Side-chain replacements in a nanobody against a Rhizoctonia solani DRBM domain-containing protein

Target, the DRBM domain-containing protein from Rhizoctonia solani: MAGAYQFQSPTQYLTYHAQLQEWADRNHVLLEWQLLQTEYVNGVSVHSVCPSIAGNRVTWAVGRGRQMKHAKDASAEVLINTPGALSQALNGRG

Starting nanobody, with residues numbered sequentially along the chain: QVQLQESGGGLVQAGGSLRLSCAASGSTSSIVLTGWYRQAPGKEREQVAGIARGDFTAYADSVKGRFTISRDNDTVYLQMNSLKPEDTAVYYCAARAFSPDYDTGLLKYWGQGTQVTVSS

Co-folded model of the target and the binder:
């Protein structure tokens, strides 16, 4: 029961980031965001982030965006769409 | 801006092996995740394996220990060993990439698929 969350195609009200946060809440794990870099690309600032799950930085799940919300959302999309990654994160906590 | 071409499918006896390839071209430096999916007739498409930046790999439970995903430059491979009739499906490569304007979610690209048939 705990740990179950059914990820859905995102909508304007239910982004990948929001779904990942709900998954974290249901599994009683801390989800944090690490700013990796802010760079200037084609005249705009671009932020790169990755998540930390239960204190473990997930550096391969990088998201980039002009706003932090977009960067987090892209990162969550990578993590949610990597098969078995969230199960591994739960098993690796501790 | 990314094109994916699968190859390596075919007919094989149960217990046999196949190696699928997914060659990416175009704006490949923007790719953050490449995965293999499969769809059998009458079934929903399912993820079987993925490879992210830093060569982090992950697998569905149904293929762990039998399938291996790997990457060499812009080509991603799926080595399929100990094949079973239930592995019969069209296998699709998919890639997720950063959009050029960074104000939307990731762009998703699909190959056209390659048939794998495992006979008993």
């Amino acid at each position: 029961m705990a740990g179950a969350y059914q990820f859905q195609s995102p909508t304007q009200y239910l982004t990948y980031h929001a779904q990942l946060q709900e998954w974290a809440d249901r599994n009683h794990v801390l989800l944090e965001w690490q700013l990796l870099q802010t760079e200037y690309v084609n005249g705009v600032s671009v932020h790169s982030v990755c998540p930390s799950i239960a204190g473990n930085r997930v550096t391969w799940a990088v998201g980039r965006g002009r706003q932090m919300k977009h960067a987090k959302d892209a990162s969550a999309e990578v993590l949610i769409n990597t098969p078995g990654a969230l199960s591994q994160a739960l098993n690796g906590r501790g | 801006q990314v094109q994916l071409q699968e190859s390596g499918g075919g007919l094989v006896q149960a217990g046999g092996s196949l190696r699928l390839s997914c060659a990416a071209s175009g704006s490949t430096s923007s790719i953050v995740l490449t995965g293999w999916y499969r769809q059998a007739p009458g079934k929903e498409r399912e993820q079987v394996a993925g490879i992210a930046r830093g060569d982090f790999t992950a697998y569905a439970d149904s293929v762990k220990g039998r399938f291996t995903i790997s990457r060499d430059n812009d080509t991603v491979y799926l080595q399929m060993n100990s094949l079973k009739p239930e592995d019969t499906a069209v296998y699709y490569c998919a890639a997720r990439a950063f959009s050029p304007d960074y104000d939307t979610g990731l762009l998703k690209y699909w190959g056209q698929g390659t048939q794998v048939t495992v006979s008993s």

All structures and binding changes described here were predicted by computer, and none was measured.

Step 1. The replacement F56Y, in the binder's CDR2, left predicted affinity about the same. F56 lay against W60 and T82 of the target, and tyrosine did likewise. Its added hydroxyl found no hydrogen-bond partner on the target, so it seemed to offer nothing beyond the ring already there. F56 stayed.

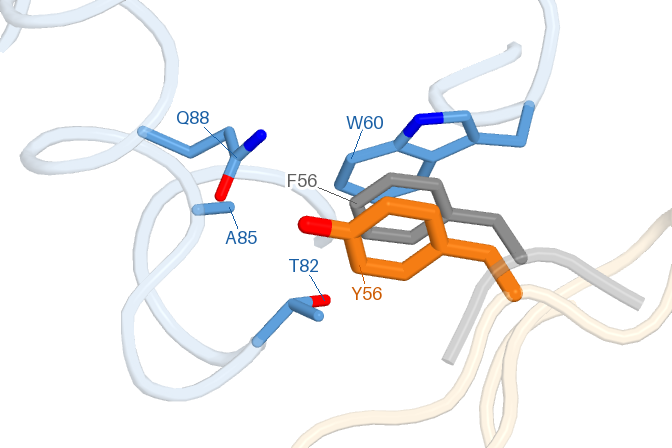
F56Y with target residues W60, T82, A85 and Q88, showing the old side chain in gray, the new one in orange and the target's residues in blue. Dashes in these pictures mark polar contacts in a single prediction; the description keeps to bonds found in a majority of the models.

Step 2. R96N, in CDR3, brought a large predicted loss. The arginine had rested against the target's helical residues E77 and N81, forming a salt bridge with the first and a hydrogen bond with the second. The asparagine variant could not be placed on the target reliably, so its contacts were unknown. Asparagine can form hydrogen bonds, but it may have been too short to do so here. R96 was kept.

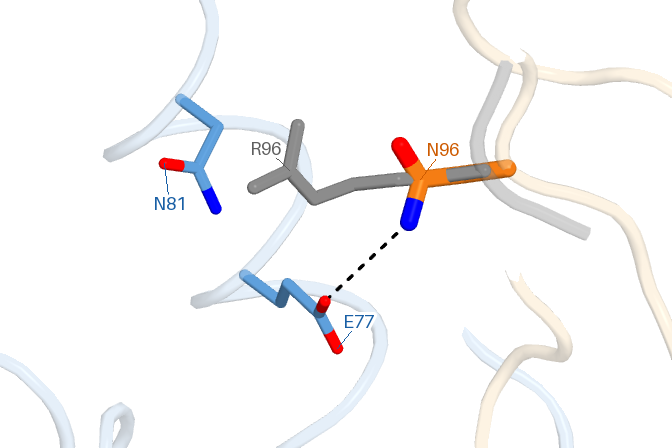
R96N with target residues E77 and N81.

Step 3. With G54E in CDR2, predicted affinity was higher. Glycine, which lacks a side chain, had made no consistent contact with the target. Glutamate reached a target loop, where it hydrogen-bonded to T59 and lay against both T59 and W60. The gain probably came from adding a polar tip and some contact surface at an unused position. This variant became the best design so far.

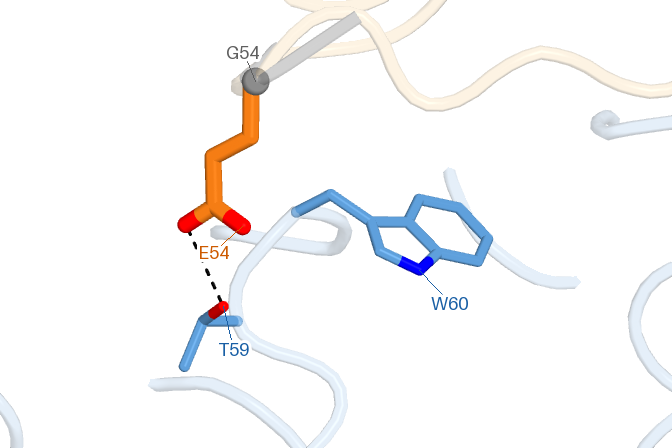
G54E with target residues T59 and W60.

Step 4. G50E, also in CDR2, was expected to reduce affinity sharply. G50 had only grazed the target's P83, whereas glutamate pressed against it. Elsewhere, the binder's F56 gained contact with A85 and its Y102 with V41, but R96 no longer nestled against E77. A charged side chain beside a nonpolar proline may have been poorly accommodated and shifted the binder. The replacement was dropped.

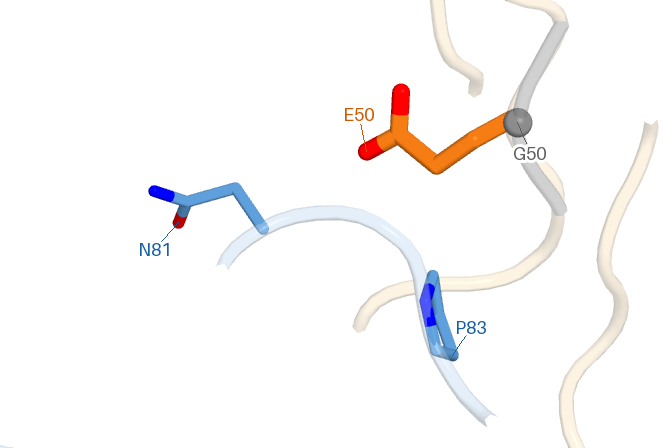
G50E with target residues N81 and P83.

Step 5. R96Y made no appreciable difference to predicted affinity. Tyrosine gave up the salt bridge with the target's E77, yet it still lay against E77 and N81 and hydrogen-bonded to N81. Set beside the asparagine result, this suggested that reach and a hydrogen-bonding tip mattered more than positive charge. The best design so far retained its arginine.

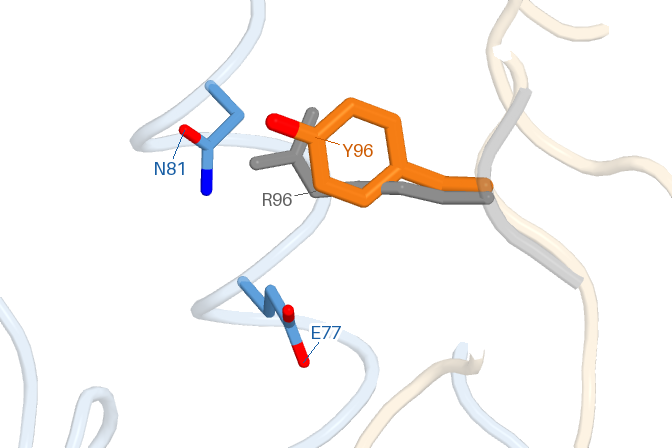
R96Y with target residues E77 and N81.

Step 6. Combining E54G with R96T gave a design expected to be a much weaker binder. Returning to glycine removed the contacts with the target's T59 and W60, while the short threonine failed to engage E77 or N81 consistently. The backbone of the binder's L106 also lost its hydrogen bond to E77. Both replacements plausibly contributed, although their shares could not be separated, and neither was adopted.

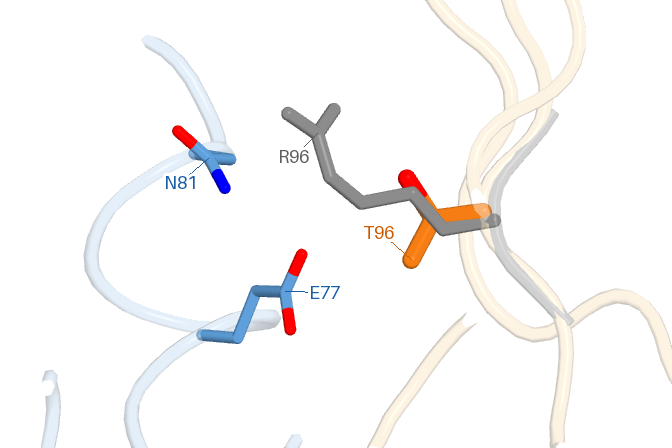
R96T with target residues E77 and N81.

Step 7. Predicted affinity was far lower with R96I alone. Isoleucine still touched the target's N81, but its hydrocarbon side chain could supply neither the hydrogen bond nor the salt bridge. Further along CDR3, Y102 lost its contact with G65 and its backbone bond with R66, and L106 lost its backbone bond to E77. A long side chain with a polar end at position 96 therefore appeared to help seat the whole loop. R96 remained.

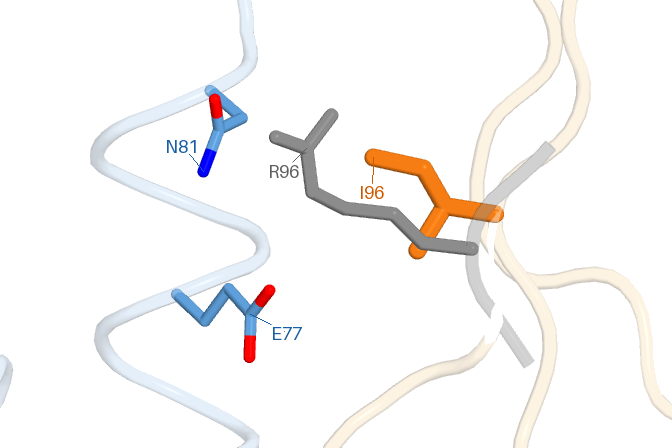
R96I with target residues E77 and N81.

Step 8. V32Y in CDR1 and R53L in CDR2 together produced a large predicted loss. Tyrosine touched the target's V78, as valine had, and leucine settled against V62, where arginine had only brushed W60 and V62. However, the binder's L33 lost contact with N81, R96 lost its hydrogen bond to N81, and F98 parted from V62. The bulky tyrosine may have crowded the target helix, but it was not tested alone. The pair was discarded.

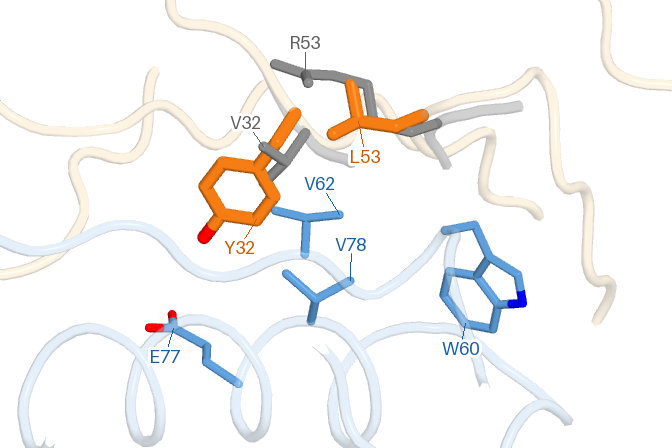
V32Y and R53L with target residues W60, V62, E77 and V78.

Step 9. R53V by itself was predicted to bind about as well as the best design so far. Valine made a nonpolar contact with the target's W60 in place of arginine's glancing approach to W60 and V62. The positive charge thus seemed dispensable, although this small hydrophobic side chain brought no evident benefit. R53 was left in place.

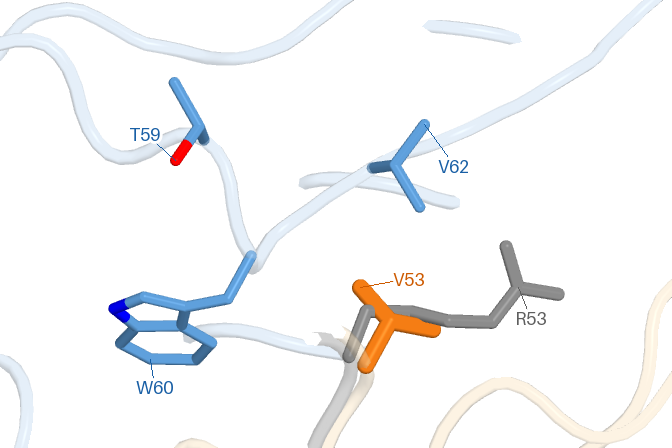
R53V with target residues T59, W60 and V62.

Step 10. The CDR3 replacement L106H was expected to weaken binding greatly. Leucine had lain against the target's A74 and E77, with its backbone hydrogen-bonded to E77. Histidine kept the A74 contact and made a hydrogen bond to E77, but the surrounding interface rearranged. The binder's V32 left V78 and its F98 left V62 and G63, while new contacts joined R53 to V62, F98 to V46 and P100 to V41. A polar ring apparently fitted this helical surface less well than leucine, which was retained.

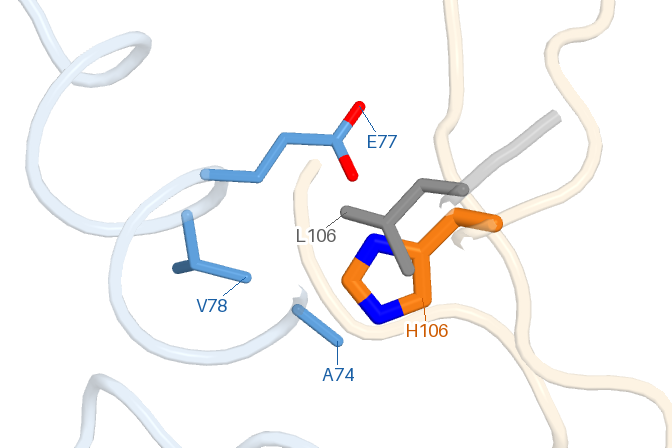
L106H with target residues A74, E77 and V78.

Step 11. Making R96Y and Y102L together in CDR3 left predicted affinity essentially unchanged. Y96 touched and hydrogen-bonded to the target's N81, though it no longer met E77. L102 covered the same strand residues as tyrosine had, V46, R64 and G65, without the hydrogen bonds to R64 and the R66 backbone. The binder's L33 also picked up T82, and its R53 picked up W60. Since R96Y alone had been neutral, covering the strands seemed the main requirement at position 102. Neither replacement was carried forward.

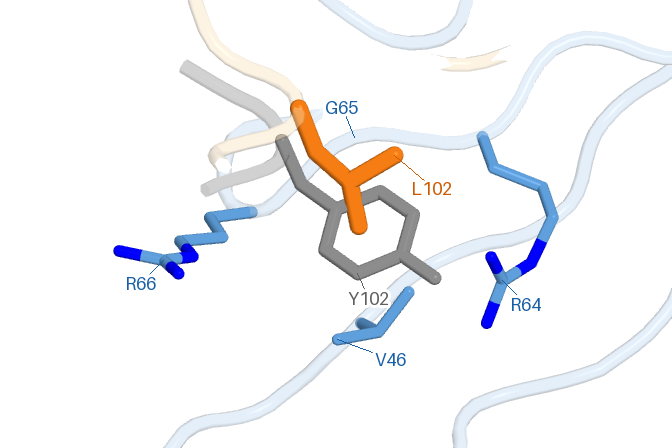
Y102L with target residues V46, R64, G65 and R66.

Step 12. F56M in CDR2, paired with D103Q in CDR3, yielded neither a predicted gain nor a loss. Methionine preserved the contact with the target's W60 but not the one with T82. Glutamine added a contact with R66 and kept the backbone hydrogen bond to H70 that aspartate made in the best design so far. Both positions looked tolerant, although opposing effects could have cancelled. F56 and D103 stayed.

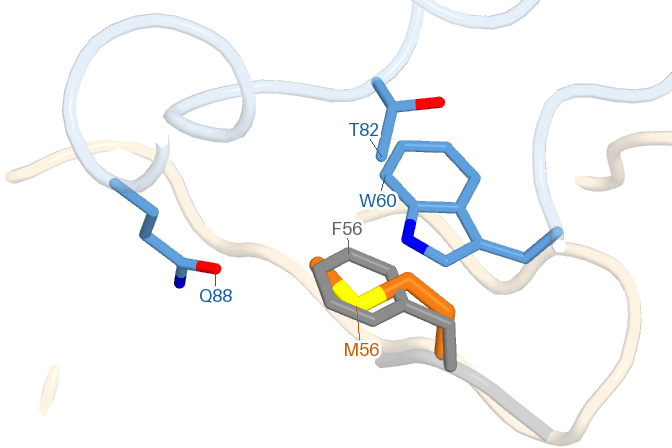
F56M with target residues W60, T82 and Q88.

Step 13. Predicted affinity also held level with D103H. Like aspartate and glutamine, histidine hydrogen-bonded to the target's H70 through its backbone. That bond does not call on the side chain, which probably explained why such different residues were accepted. The aspartate was kept.

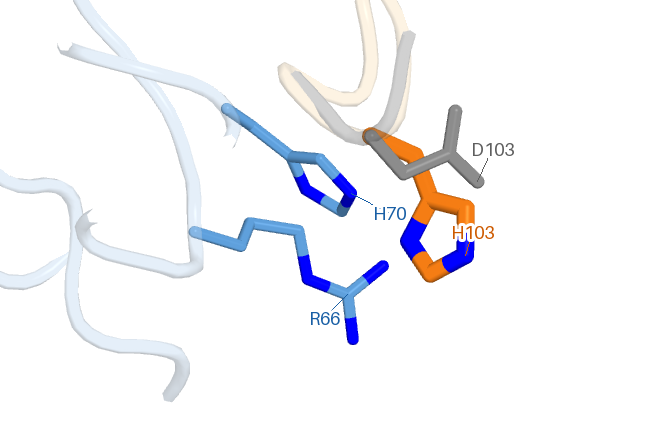
D103H with target residues R66 and H70.

Step 14. R53L in CDR2 together with F98Y in CDR3 was expected to enhance affinity. Leucine fitted against the target's W60 and V62, a nonpolar pair that arginine had only skimmed. Tyrosine kept phenylalanine's contacts with G63 and R64, and exchanged the nonpolar contact with V62 for a hydrogen bond to that residue's backbone. Either change could have helped, and neither was tested alone. Both entered the best design so far. Leucine's presence here also made V32Y the likelier cause of the loss in step 8.

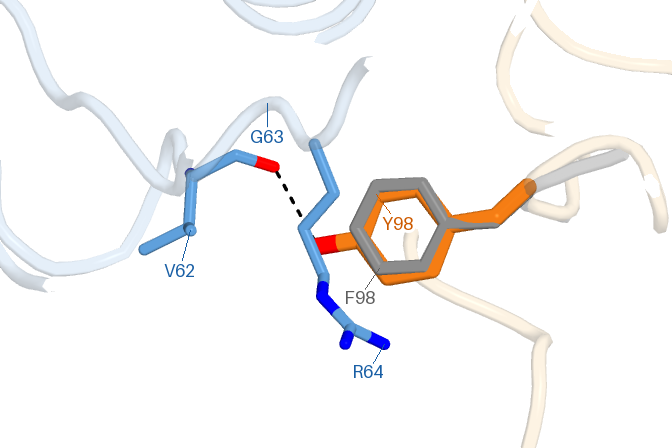
F98Y with target residues V62, G63 and R64.

Step 15. On this updated background, R96Y again had little effect on predicted affinity. Tyrosine maintained the contact and hydrogen bond with the target's N81 while giving up arginine's interactions with E77, and the binder's Y98 gained a contact with V62. The link to N81 was common to every tolerated variant at position 96, which supported the idea that it mattered more than the salt bridge. R96 stayed.

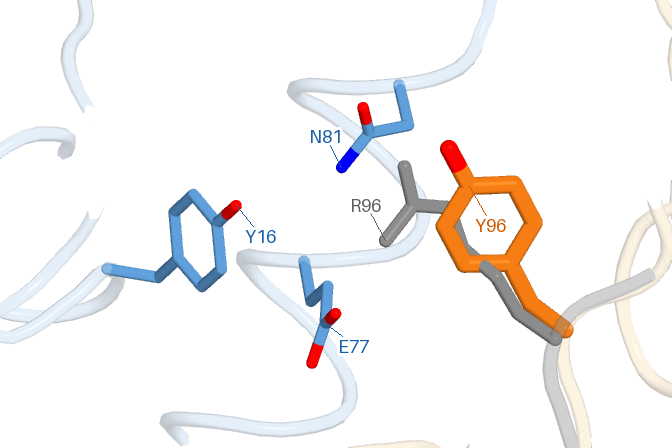
R96Y with target residues Y16, E77 and N81.

Step 16. L106R gave a design expected to be a far weaker binder. Arginine retained leucine's contacts with the target's A74 and E77 and formed salt bridges with D73 and E77. Meanwhile, the binder's Y98 moved toward A74, left G63 and switched its hydrogen bond from the backbone of V62 to that of R64, and Y102 lost contact with G65. As with histidine, a larger, polar residue seemed to disturb the rest of CDR3 at a cost that its new bonds did not repay. L106 was kept.

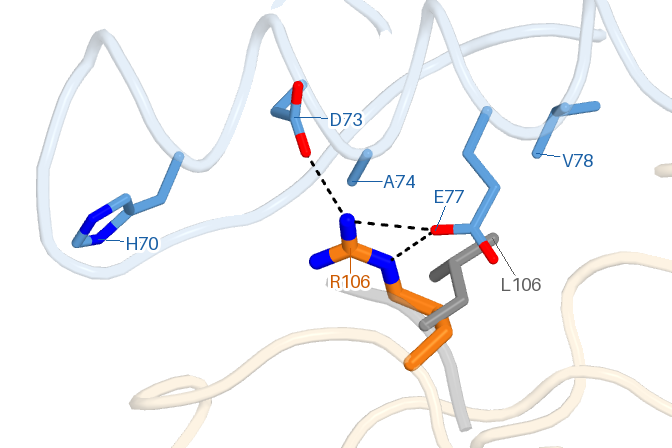
L106R with target residues H70, D73, A74, E77 and V78.

Step 17. A58G, in CDR2, brought a predicted gain. Alanine had rested against the target's T82 and P83, which glycine only grazed, and the binder's F56 acquired a contact with Q88. Removing the methyl group may have let this stretch of CDR2 settle more comfortably, though the contacts alone did not clearly explain the result. The replacement was adopted.

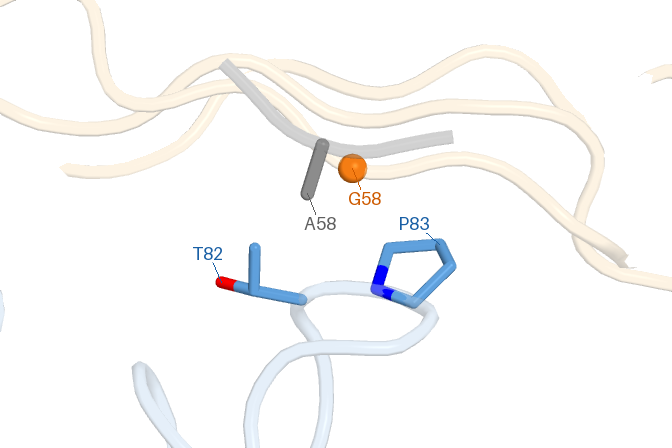
A58G with target residues T82 and P83.

The best design overall carried R53L, G54E, A58G and F98Y. Its predicted affinity was much higher than that of the starting nanobody, and its interface was modelled with confidence.

Final nanobody: QVQLQESGGGLVQAGGSLRLSCAASGSTSSIVLTGWYRQAPGKEREQVAGIALEDFTGYADSVKGRFTISRDNDTVYLQMNSLKPEDTAVYYCAARAYSPDYDTGLLKYWGQGTQVTVSS

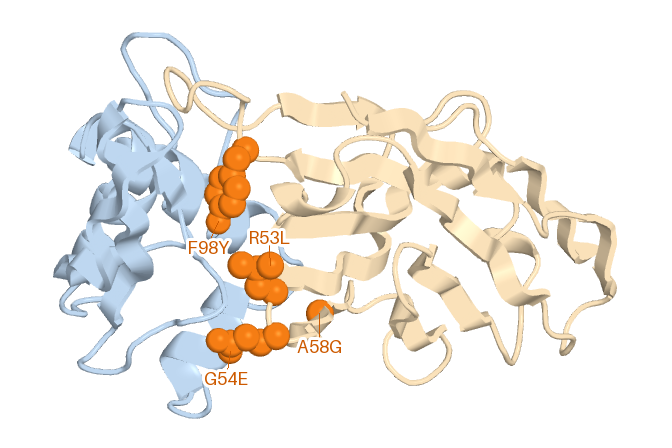
The whole final complex, with the target in pale blue, the binder in pale orange and the side chains that differ from the start as orange spheres.

Against the target helix bearing A74, E77, V78 and N81, the predictions favored a long side chain at binder position 96 that could hydrogen-bond to N81. Arginine and tyrosine both served, whereas shorter or purely nonpolar residues did not. Leucine was preferred at 106 over histidine or arginine, despite their polar bonds to the target. V32 and L33 completed this face, and a bulky ring at 32 was suspect.

Around the target's T59, W60 and V62, the predictions favored glutamate at binder position 54 and, as a pair, leucine at 53 with tyrosine at 98. Position 56 accepted aromatic or other large hydrophobic side chains against W60. Position 102 appeared to need a sizeable side chain over V46, R64 and G65, while 103 was permissive, although its aspartate formed a salt bridge with R66 in the final model.

Near the target's N81, T82 and P83, where the binder's Q47 and the backbone of its Y59 made hydrogen bonds, the predictions favored leaving room, with glycine at both 50 and 58. Glutamate at 50 was one to avoid, as were replacements that gained a local bond while displacing the rest of CDR3.